# Substitutions in an antibody Fv against glucose-inhibited division protein B

The target is glucose-inhibited division protein B from Gammaproteobacteria.

Target sequence, whose residues carry no prefix: MRFARSLPLIAAATTWLMLSACGGEEPAAQVPLMVLASQPASHDGQMITTQGVVRYVEDPLHYWIEDEQLRRVGVEPDDMIAPHLGETVKVTGRFHYAPEEGRSLQLHQVEPLE

Starting Fv, with heavy (H:) and light (L:) chains each numbered sequentially: VH: QVQLQESGPGLVKPSETLSLTCTVSGFSLSGRVLHWVRQAPGKGLEWLGVILPHDRKVYNTPFTSRLTISVDTSKNQFSLKLSSVTAADTAVYYCARANDFAFDHWGQGTLVTVSS VL: EIVLTQSPDFQSVTPKEKVTITCRASQSVSGYLHWYQQKPDQSPKLLIKHASTLASGIPSRFSGSGSGTDFTLTINSLEAEDAATYYCQQESGLQFTFGQGTKLEIK

Backbone model:
């Protein structure tokens, strides 16, 4: 169920119960970096699964993931992502967007990909 | 203010282990991305290896059996050991700091000659 | 392994002329290509990062362009102090490689 947000009215009670059966976590939508970069406001506050290569900059230190077209989402906390610097990862977390802050993902899970 | 300085013996005998130390100042070594690069006399640059956050190490593939890099954060020292050296390992050895994988600070380099 | 091939290997150049050095990658490196200058008996110095961004303190007569497999370093109006060897570098797969170098000398 991909944010079938159109169903929270009638099927919401049933859909809500089905979602809650997954241990009370909100399901994460699979959203490529391209979509997060082009439509960031549409995904603000959502649980997202996406993928990219882990990059960094220092002074100040921060990390992001990016795709082959250099579209980017910041990632935190540093301790979850730093072990994966330079690797391609699949990440799940809560997406945030603010015009001054940009696009970021508060990580819940990181999985290396090859 | 960032400084890197290589040190070690200038002469190493064939079949022995080459050991070098890079001492850093102007930044904390903890969590930083540091590389070893070498240059044989009259030749081009050759990347040897990198240390990444959380003590991850990646070596240039042909060196994986001979090369060890390590960090002592309490001394701000980044080290290299290259075993079983031959004359082909004669080079100037550089340590370098990377930012987003571009080498923006380099040590002055130290020449190591492998000779009987 | 990604091989970087620079052209030319050597060029004798006249001050004030425009100089172009190329770097061709055997596979795409996207925009992750960097350029270094090395003068005799000195350490390499970063000139250009990520294909086209000037490093701090580098004169504006240096510029870089390209993406994918084909990259160019340009020196507009060469100065005598630009006599050096120039290297490109890529980072794909955490296996860093350099081009073979391009030596510029003053005529």
């Amino acid at each position: 169920m991909r944010f079938a947000r159109s169903l929270p009215l009638i099927a919401a009670a049933t859909t809500w119960l089905m979602l809650s059966a997954c241990g009370g976590e909100e399901p994460a939508a699979q959203v490529p970096l391209m979509v997060l970069a082009s439509q960031p406001a549409s995904h603000d506050g959502q649980m997202i699964t996406t993928q990219g290569v882990v990059r960094y900059v220092e002074d100040p230190l921060h990390y992001w993931i990016e795709d082959e077209q250099l579209r980017r989402v910041g990632v935190e906390p540093d301790d979850m992502i730093a072990p994966h610097l330079g690797e391609t990862v699949k990440v799940t977390g809560r997406f945030h967007y603010a015009p001054e802050e940009g696009r970021s993902l508060q990580l819940h899970q990181v999985e290396p990909l090859e | 203010q960032v400084q890197l300085q290589e040190s070690g013996p200038g002469l190493v005998k064939p079949s022995e282990t080459l050991s070098l130390t890079c001492t850093v100042s102007g930044f904390s070594l903890s969590g930083r991305v540091l590389h070893w690069v070498r240059q044989a006399p009259g030749k081009g640059l050759e990347w040897l290896g990198v240390i990444l956050p959380h003590d991850r190490k990646v070596y240039n593939t042909p060196f994986t059996s001979r090369l060890t890099i390590s960090v002592d954060t309490s001394k701000n020292q980044f080290s290299l050991k290259l075993s079983s050296v031959t004359a082909a390992d004669t080079a100037v050895y550089y340590c370098a700091r990377a930012n987003d994988f571009a080498f923006d600070h380099w040590g002055q380099g130290t020449l190591v000659t492998v000779s009987s | 392994e990604i091989v970087l091939t620079q052209s030319p290997d050597f060029q004798s150049v006249t001050p004030k002329e425009k100089v172009t050095i190329t770097c061709r990658a055997s596979q795409s490196v996207s925009g992750y290509l960097h350029w270094y200058q090395q003068k005799p008996d000195q350490s390499p110095k970063l000139l250009i990062k990520h294909a086209s961004t000037l490093a701090s303190g580098i004169p504006s007569r240096f510029s870089g362009s390209g993406s994918g497999t084909d990259f160019t370093l340009t020196i507009n109006s060469l100065e005598a102090e630009d006599a050096a060897t120039y290297y490109c570098q890529q980072e794909s797969g955490l296996q860093f490689t350099f081009g073979q170098g391009t030596k510029l000398e003053i005529k």

Every structure and outcome here is a computed view of the interface, not a laboratory measurement.

1. The binder bearing L:E91D is predicted to outperform the starting design, and becomes the running best. This CDR-L3 position forms a salt bridge with target R55 both before and after, so the contacts alone do not explain the gain. Aspartate is one methylene shorter and may hold the same charge in place with less conformational freedom to lose.

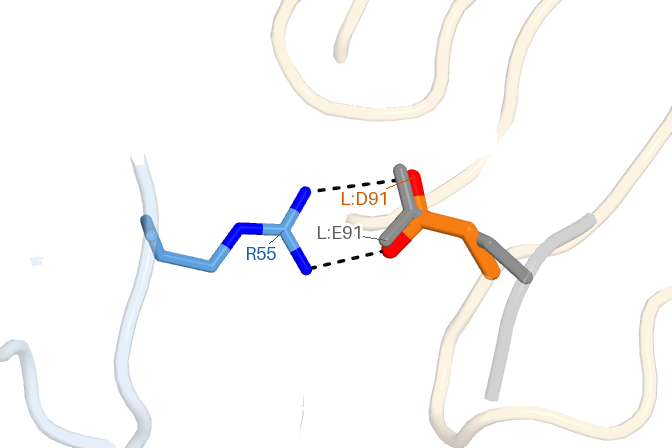
L:E91D beside target R55, with the old side chain in gray, the new one in orange and the target in blue. Only one of the repeated predictions is pictured each time, with dashes for its possible hydrogen bonds; only those that persist from model to model count as bonds in the text.

2. The variant combining H:H54I and L:Y32I shows a large loss in predicted affinity. In CDR-H2, H:I54 keeps the contact with P83 and adds A82. In CDR-L1, L:I32 still lies against R55 and L70 but gives up the tyrosine's packing and hydrogen bond with E66. Nearby, L:S30 gains E68 while H:F101 loses R55. The missing hydroxyl is a plausible cost, though either substitution could be responsible.

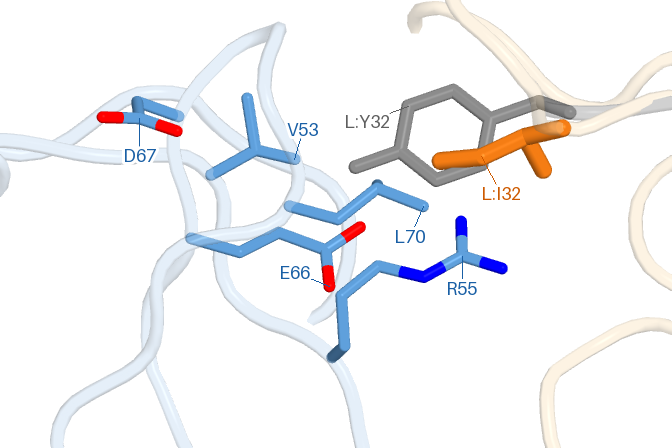
L:Y32I among target V53, R55, E66, D67 and L70.

3. Together, H:F101Y and L:Y32N are expected to weaken the complex. In CDR-H3, H:Y101 stays on R55 but trades L85 and G86 for Y56. L:N32 preserves the hydrogen bond to E66 without any of the ring's packing. Other contacts rearrange, with H:R56 leaving P83 and H:D100 reaching R72. Keeping the E66 bond is apparently not enough to offset this pair of changes.

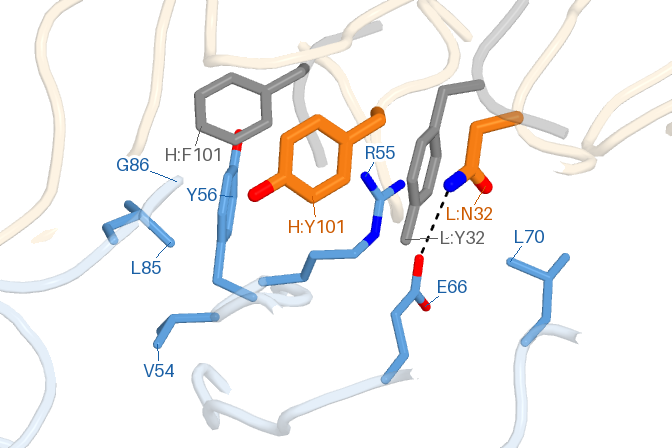
H:F101Y and L:Y32N with target R55, Y56, E66, L70, L85 and G86.

4. Grafting L:L94H onto the running best greatly loosens its modelled grip. The CDR-L3 leucine rests on G86, whereas histidine lies against E87, and the contacts of H:R56 with P83 and L:Y32 with L70 disappear. Glycine leaves the target's backbone exposed, and an aliphatic side chain probably covers that spot better than a polar ring.

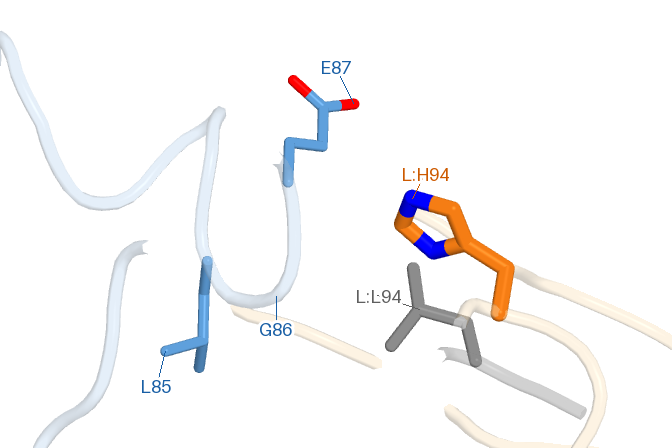
L:L94H next to target L85, G86 and E87.

5. When H:R32S is introduced, predicted binding declines. In the running best, this CDR-H1 arginine lies along E58 and forms salt bridges with E58 and D59. Serine makes no lasting contact, and the Fv adopts a different pose. The long, positive side chain seems to help position the antibody on this acidic pair.

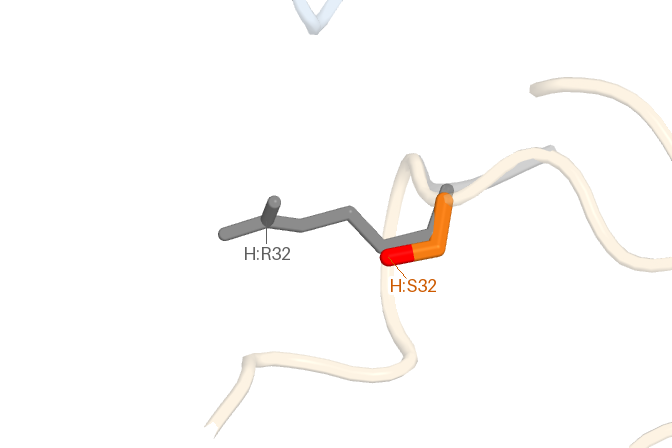
H:R32S, with the old binder laid onto the new pose and no target residue close enough to draw.

6. H:F101N is expected to lower affinity sharply. The phenylalanine sits against R55, L85 and G86, but with asparagine the Fv cannot be placed reliably, so there are no new contacts to read. Since this is a single substitution, it suggests that the interface depends on a large nonpolar surface here, which a small amide cannot supply.

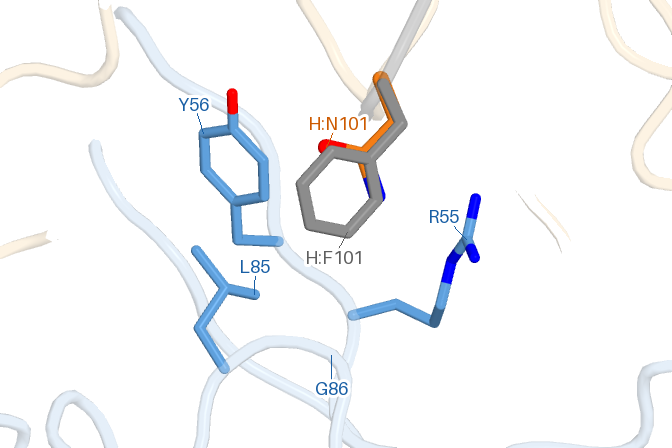
H:F101N laid onto the earlier design's pose, with target R55, Y56, L85 and G86.

7. The binder bearing H:R56L and H:F101V is predicted to fall far short of the running best, and no dependable binding mode emerges. H:R56, in CDR-H2, normally donates hydrogen bonds to the backbone of P83 and L85 and pairs with E87. A leucine side chain can do neither, and valine offers much less surface than the H:F101 ring. Both losses could matter, and this candidate does not separate them.

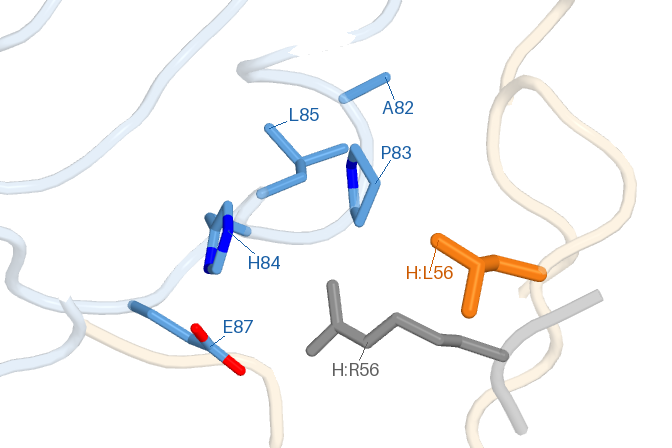
H:R56L near target A82, P83, H84, L85 and E87.

8. The variant with H:D100Q and L:S92K gains predicted affinity, and both substitutions pass into the running best. In CDR-H3, H:Q100 gives up the aspartate's salt bridge to R55, but has backbone hydrogen bonds with R55 and Y56 and packs against V57 and W64. In CDR-L3, L:K92 forms a salt bridge with E68, where serine had no stable partner. L:S30 also gains a hydrogen bond to E68, while H:R97 loses its bridge to E58. Engaging E68 may outweigh the lost ion pairs, but neither substitution can take the credit alone.

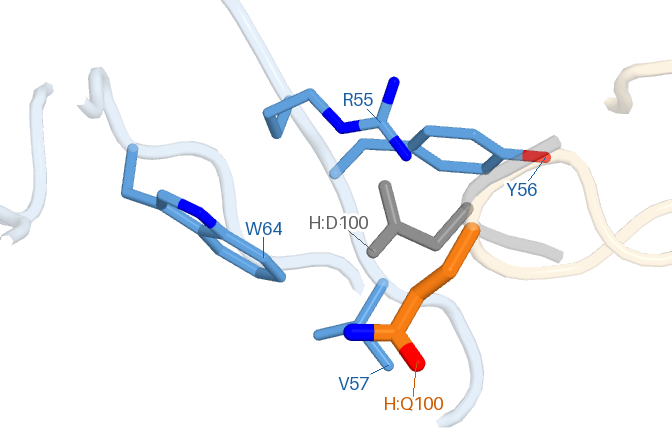
H:D100Q alongside target R55, Y56, V57 and W64.

9. H:N99K is expected to weaken the complex considerably. The CDR-H3 asparagine hydrogen-bonds to the backbone of E58. Lysine still touches E58 and adds a salt bridge to D59, but that hydrogen bond goes, as do the H:A98 backbone bond to Y56 and the packing of H:R32 on E58. Close hydrogen bonding along this target strand appears to be worth more than an extra charge pair.

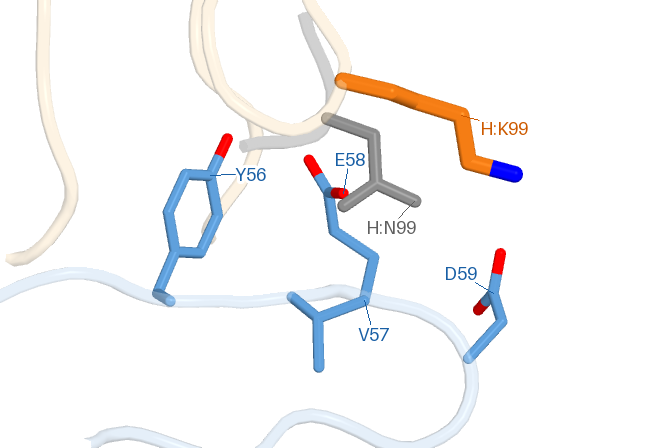
H:N99K beside target Y56, V57, E58 and D59.

10. Grafting H:F101L and L:Y32R onto the running best severely loosens its predicted grip, leaving no trustworthy pose. The pair removes one ring from Y56 and L85 and another from R55, E66 and L70. Arginine might suit E66, but it would also bring positive charge close to R55. How the damage divides between the two sites is unclear.

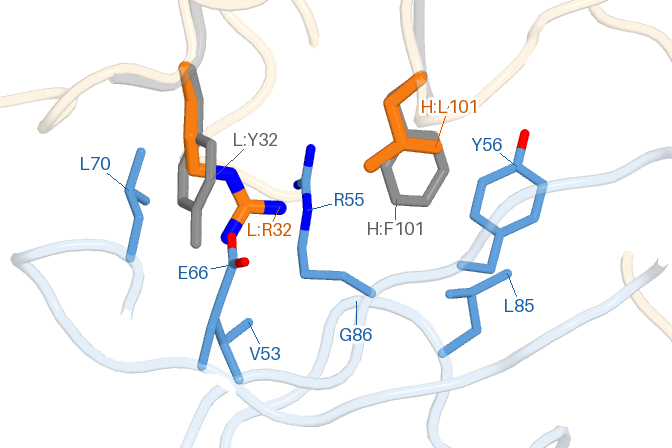
L:Y32R and H:F101L laid onto the earlier design's pose, with target R55, Y56, E66, L70 and L85.

11. When H:F101W and L:G31F are introduced, computed binding declines steeply. H:W101 keeps Y56 and L85 and adds R55, while L:F31 in CDR-L1 presses on L70, which glycine only grazes. However, L:S30 loses its hydrogen bond to E68, L:Y32 its packing on E66, and H:R56 its packing on P83. The added bulk may be displacing well-seated neighbours.

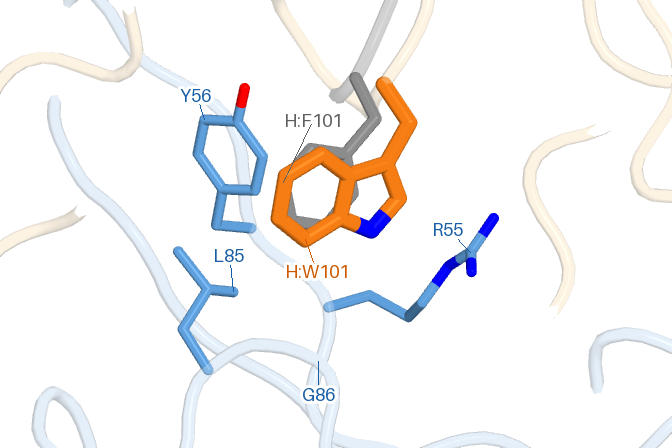
H:F101W among target R55, Y56, L85 and G86.

12. H:F101W alone is expected to lower affinity, though less drastically than the preceding pair. Tryptophan touches Y56 and L85 just as phenylalanine does, so the contacts offer no explanation, and the larger indole may simply fit less well. Comparing the two candidates suggests that L:G31F adds a penalty of its own, at least alongside tryptophan.

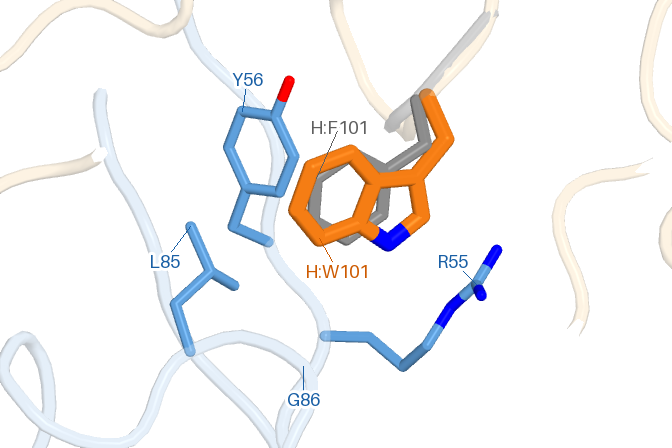
H:F101W as a single substitution, with target R55, Y56, L85 and G86.

13. The binder bearing L:D91R is predicted to underperform the running best by a wide margin, and its placement on the target becomes uncertain. The substitution replaces the acidic partner of R55 with a longer, positive side chain. Repulsion and crowding are likely causes, consistent with both glutamate and aspartate forming the bridge and the shorter acid faring best.

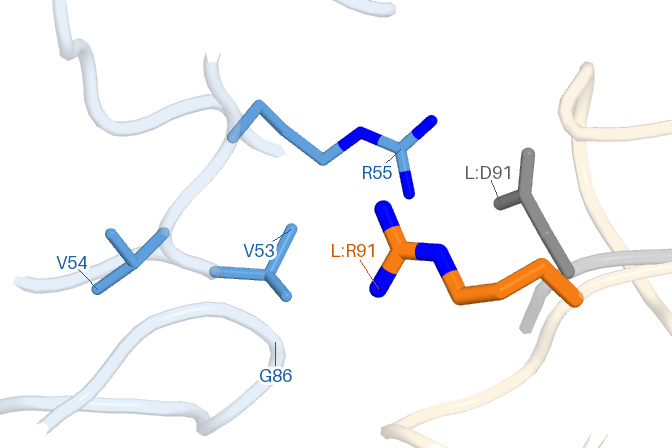
L:D91R laid onto the earlier design's pose, near target V53, V54, R55 and G86.

14. The variant carrying H:Q100D and H:F101L suffers a large loss in modelled affinity. H:D100 recovers its salt bridge to R55 and bonds to the Y56 backbone, but no longer touches V57. H:L101 retains L85 and loses Y56, while H:P53 shifts from L85 to A82. Losing the ring probably contributes, given the other H:F101 variants, but the reversion may also cost something.

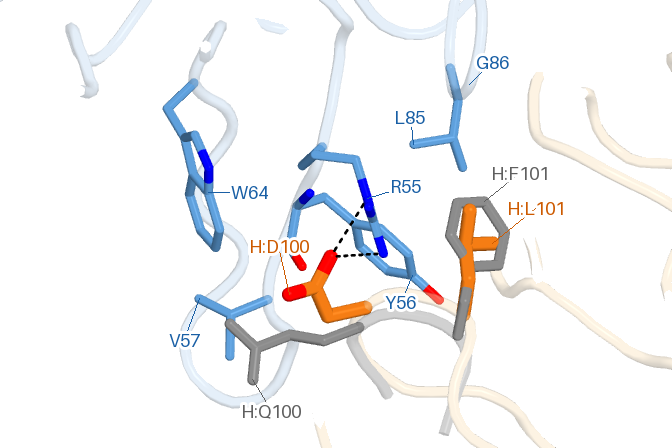
H:Q100D and H:F101L with target R55, Y56, V57, W64, L85 and G86.

15. H:L52R with L:Y32P is expected to weaken the complex greatly. In CDR-H2, H:R52 turns a glancing contact with L85 into packing and a backbone hydrogen bond, and pairs with E87. Yet H:P53 loses its packing on L85 and H:R56 its hydrogen bond there, so the arginine may largely replace existing interactions. L:P32 merely brushes R55, abandoning E66 and L70. Either change could account for the loss.

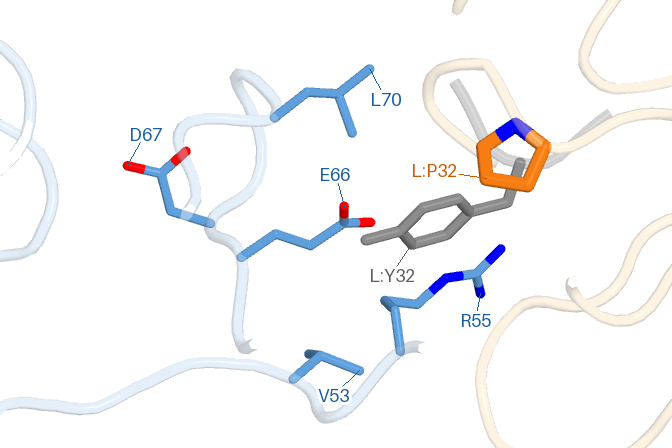
L:Y32P among target V53, R55, E66, D67 and L70.

16. Grafting H:H54K and L:G93N onto the running best improves its predicted grip, and both are kept. H:K54 retains the histidine's contact with P83, adds A82 and forms a salt bridge with the helical residue D79. Lysine suits such a site, with methylenes for packing and a charge at the tip. In CDR-L3, neither L:G93 nor L:N93 holds a contact with the target. The new bridge is the visible explanation, although an effect of L:N93 on loop shape cannot be excluded.

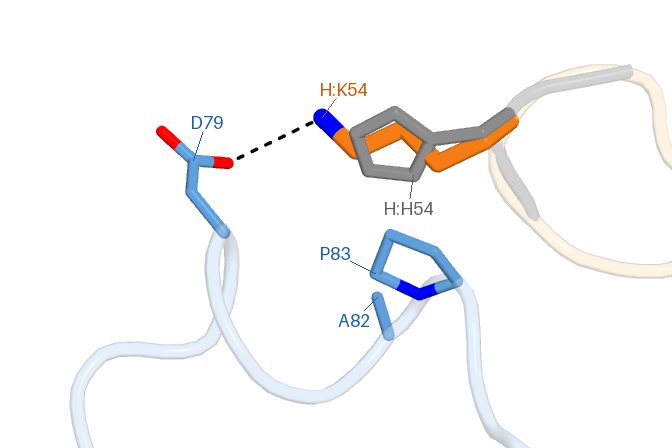
H:H54K beside target D79, A82 and P83.

The best design overall carries H:H54K, H:D100Q, L:E91D, L:S92K and L:G93N. It is predicted to bind far better than the start, with a confidently modelled interface.

Final sequence: VH: QVQLQESGPGLVKPSETLSLTCTVSGFSLSGRVLHWVRQAPGKGLEWLGVILPKDRKVYNTPFTSRLTISVDTSKNQFSLKLSSVTAADTAVYYCARANQFAFDHWGQGTLVTVSS VL: EIVLTQSPDFQSVTPKEKVTITCRASQSVSGYLHWYQQKPDQSPKLLIKHASTLASGIPSRFSGSGSGTDFTLTINSLEAEDAATYYCQQDKNLQFTFGQGTKLEIK

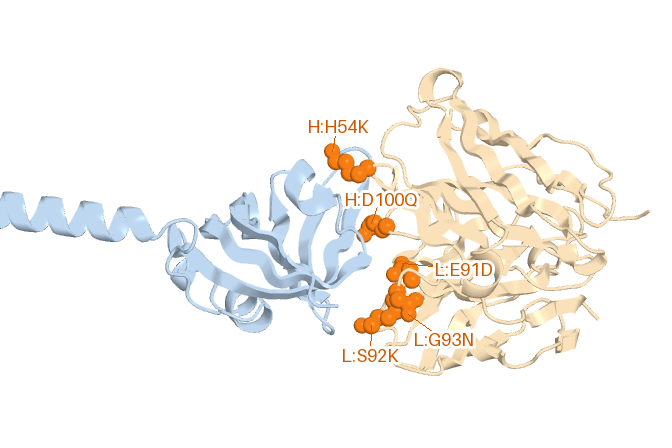
The whole final complex, with the target in pale blue, the binder in pale orange and side chains that differ from the start as orange spheres.

The predictions favor a binder that holds the target's R55–E58 strand with well-fitted rings and hydrogen bonds. Phenylalanine at H:101 covers R55, Y56 and L85, and both asparagine and tryptophan do worse there. Tyrosine at L:32 combines packing on R55 and L70 with a hydrogen bond to E66; every candidate replacing it loses, though each also carries a second substitution. H:A98, H:N99 and H:Q100 supply hydrogen bonds along the strand, and leucine at L:94 covers G86.

Around that core, the predictions favor complementary charge: a short acid at L:91 for R55, arginine at H:32 for E58 and D59, and arginine at H:56 for E87 and the nearby backbone. Lysines at L:92 and H:54 reach E68 and D79, each as part of a favorable pair of substitutions. The changes to avoid are a positive charge at L:91, resizing the H:101 ring, probably bulk at L:31, and new salt bridges that come at the expense of existing backbone hydrogen bonds.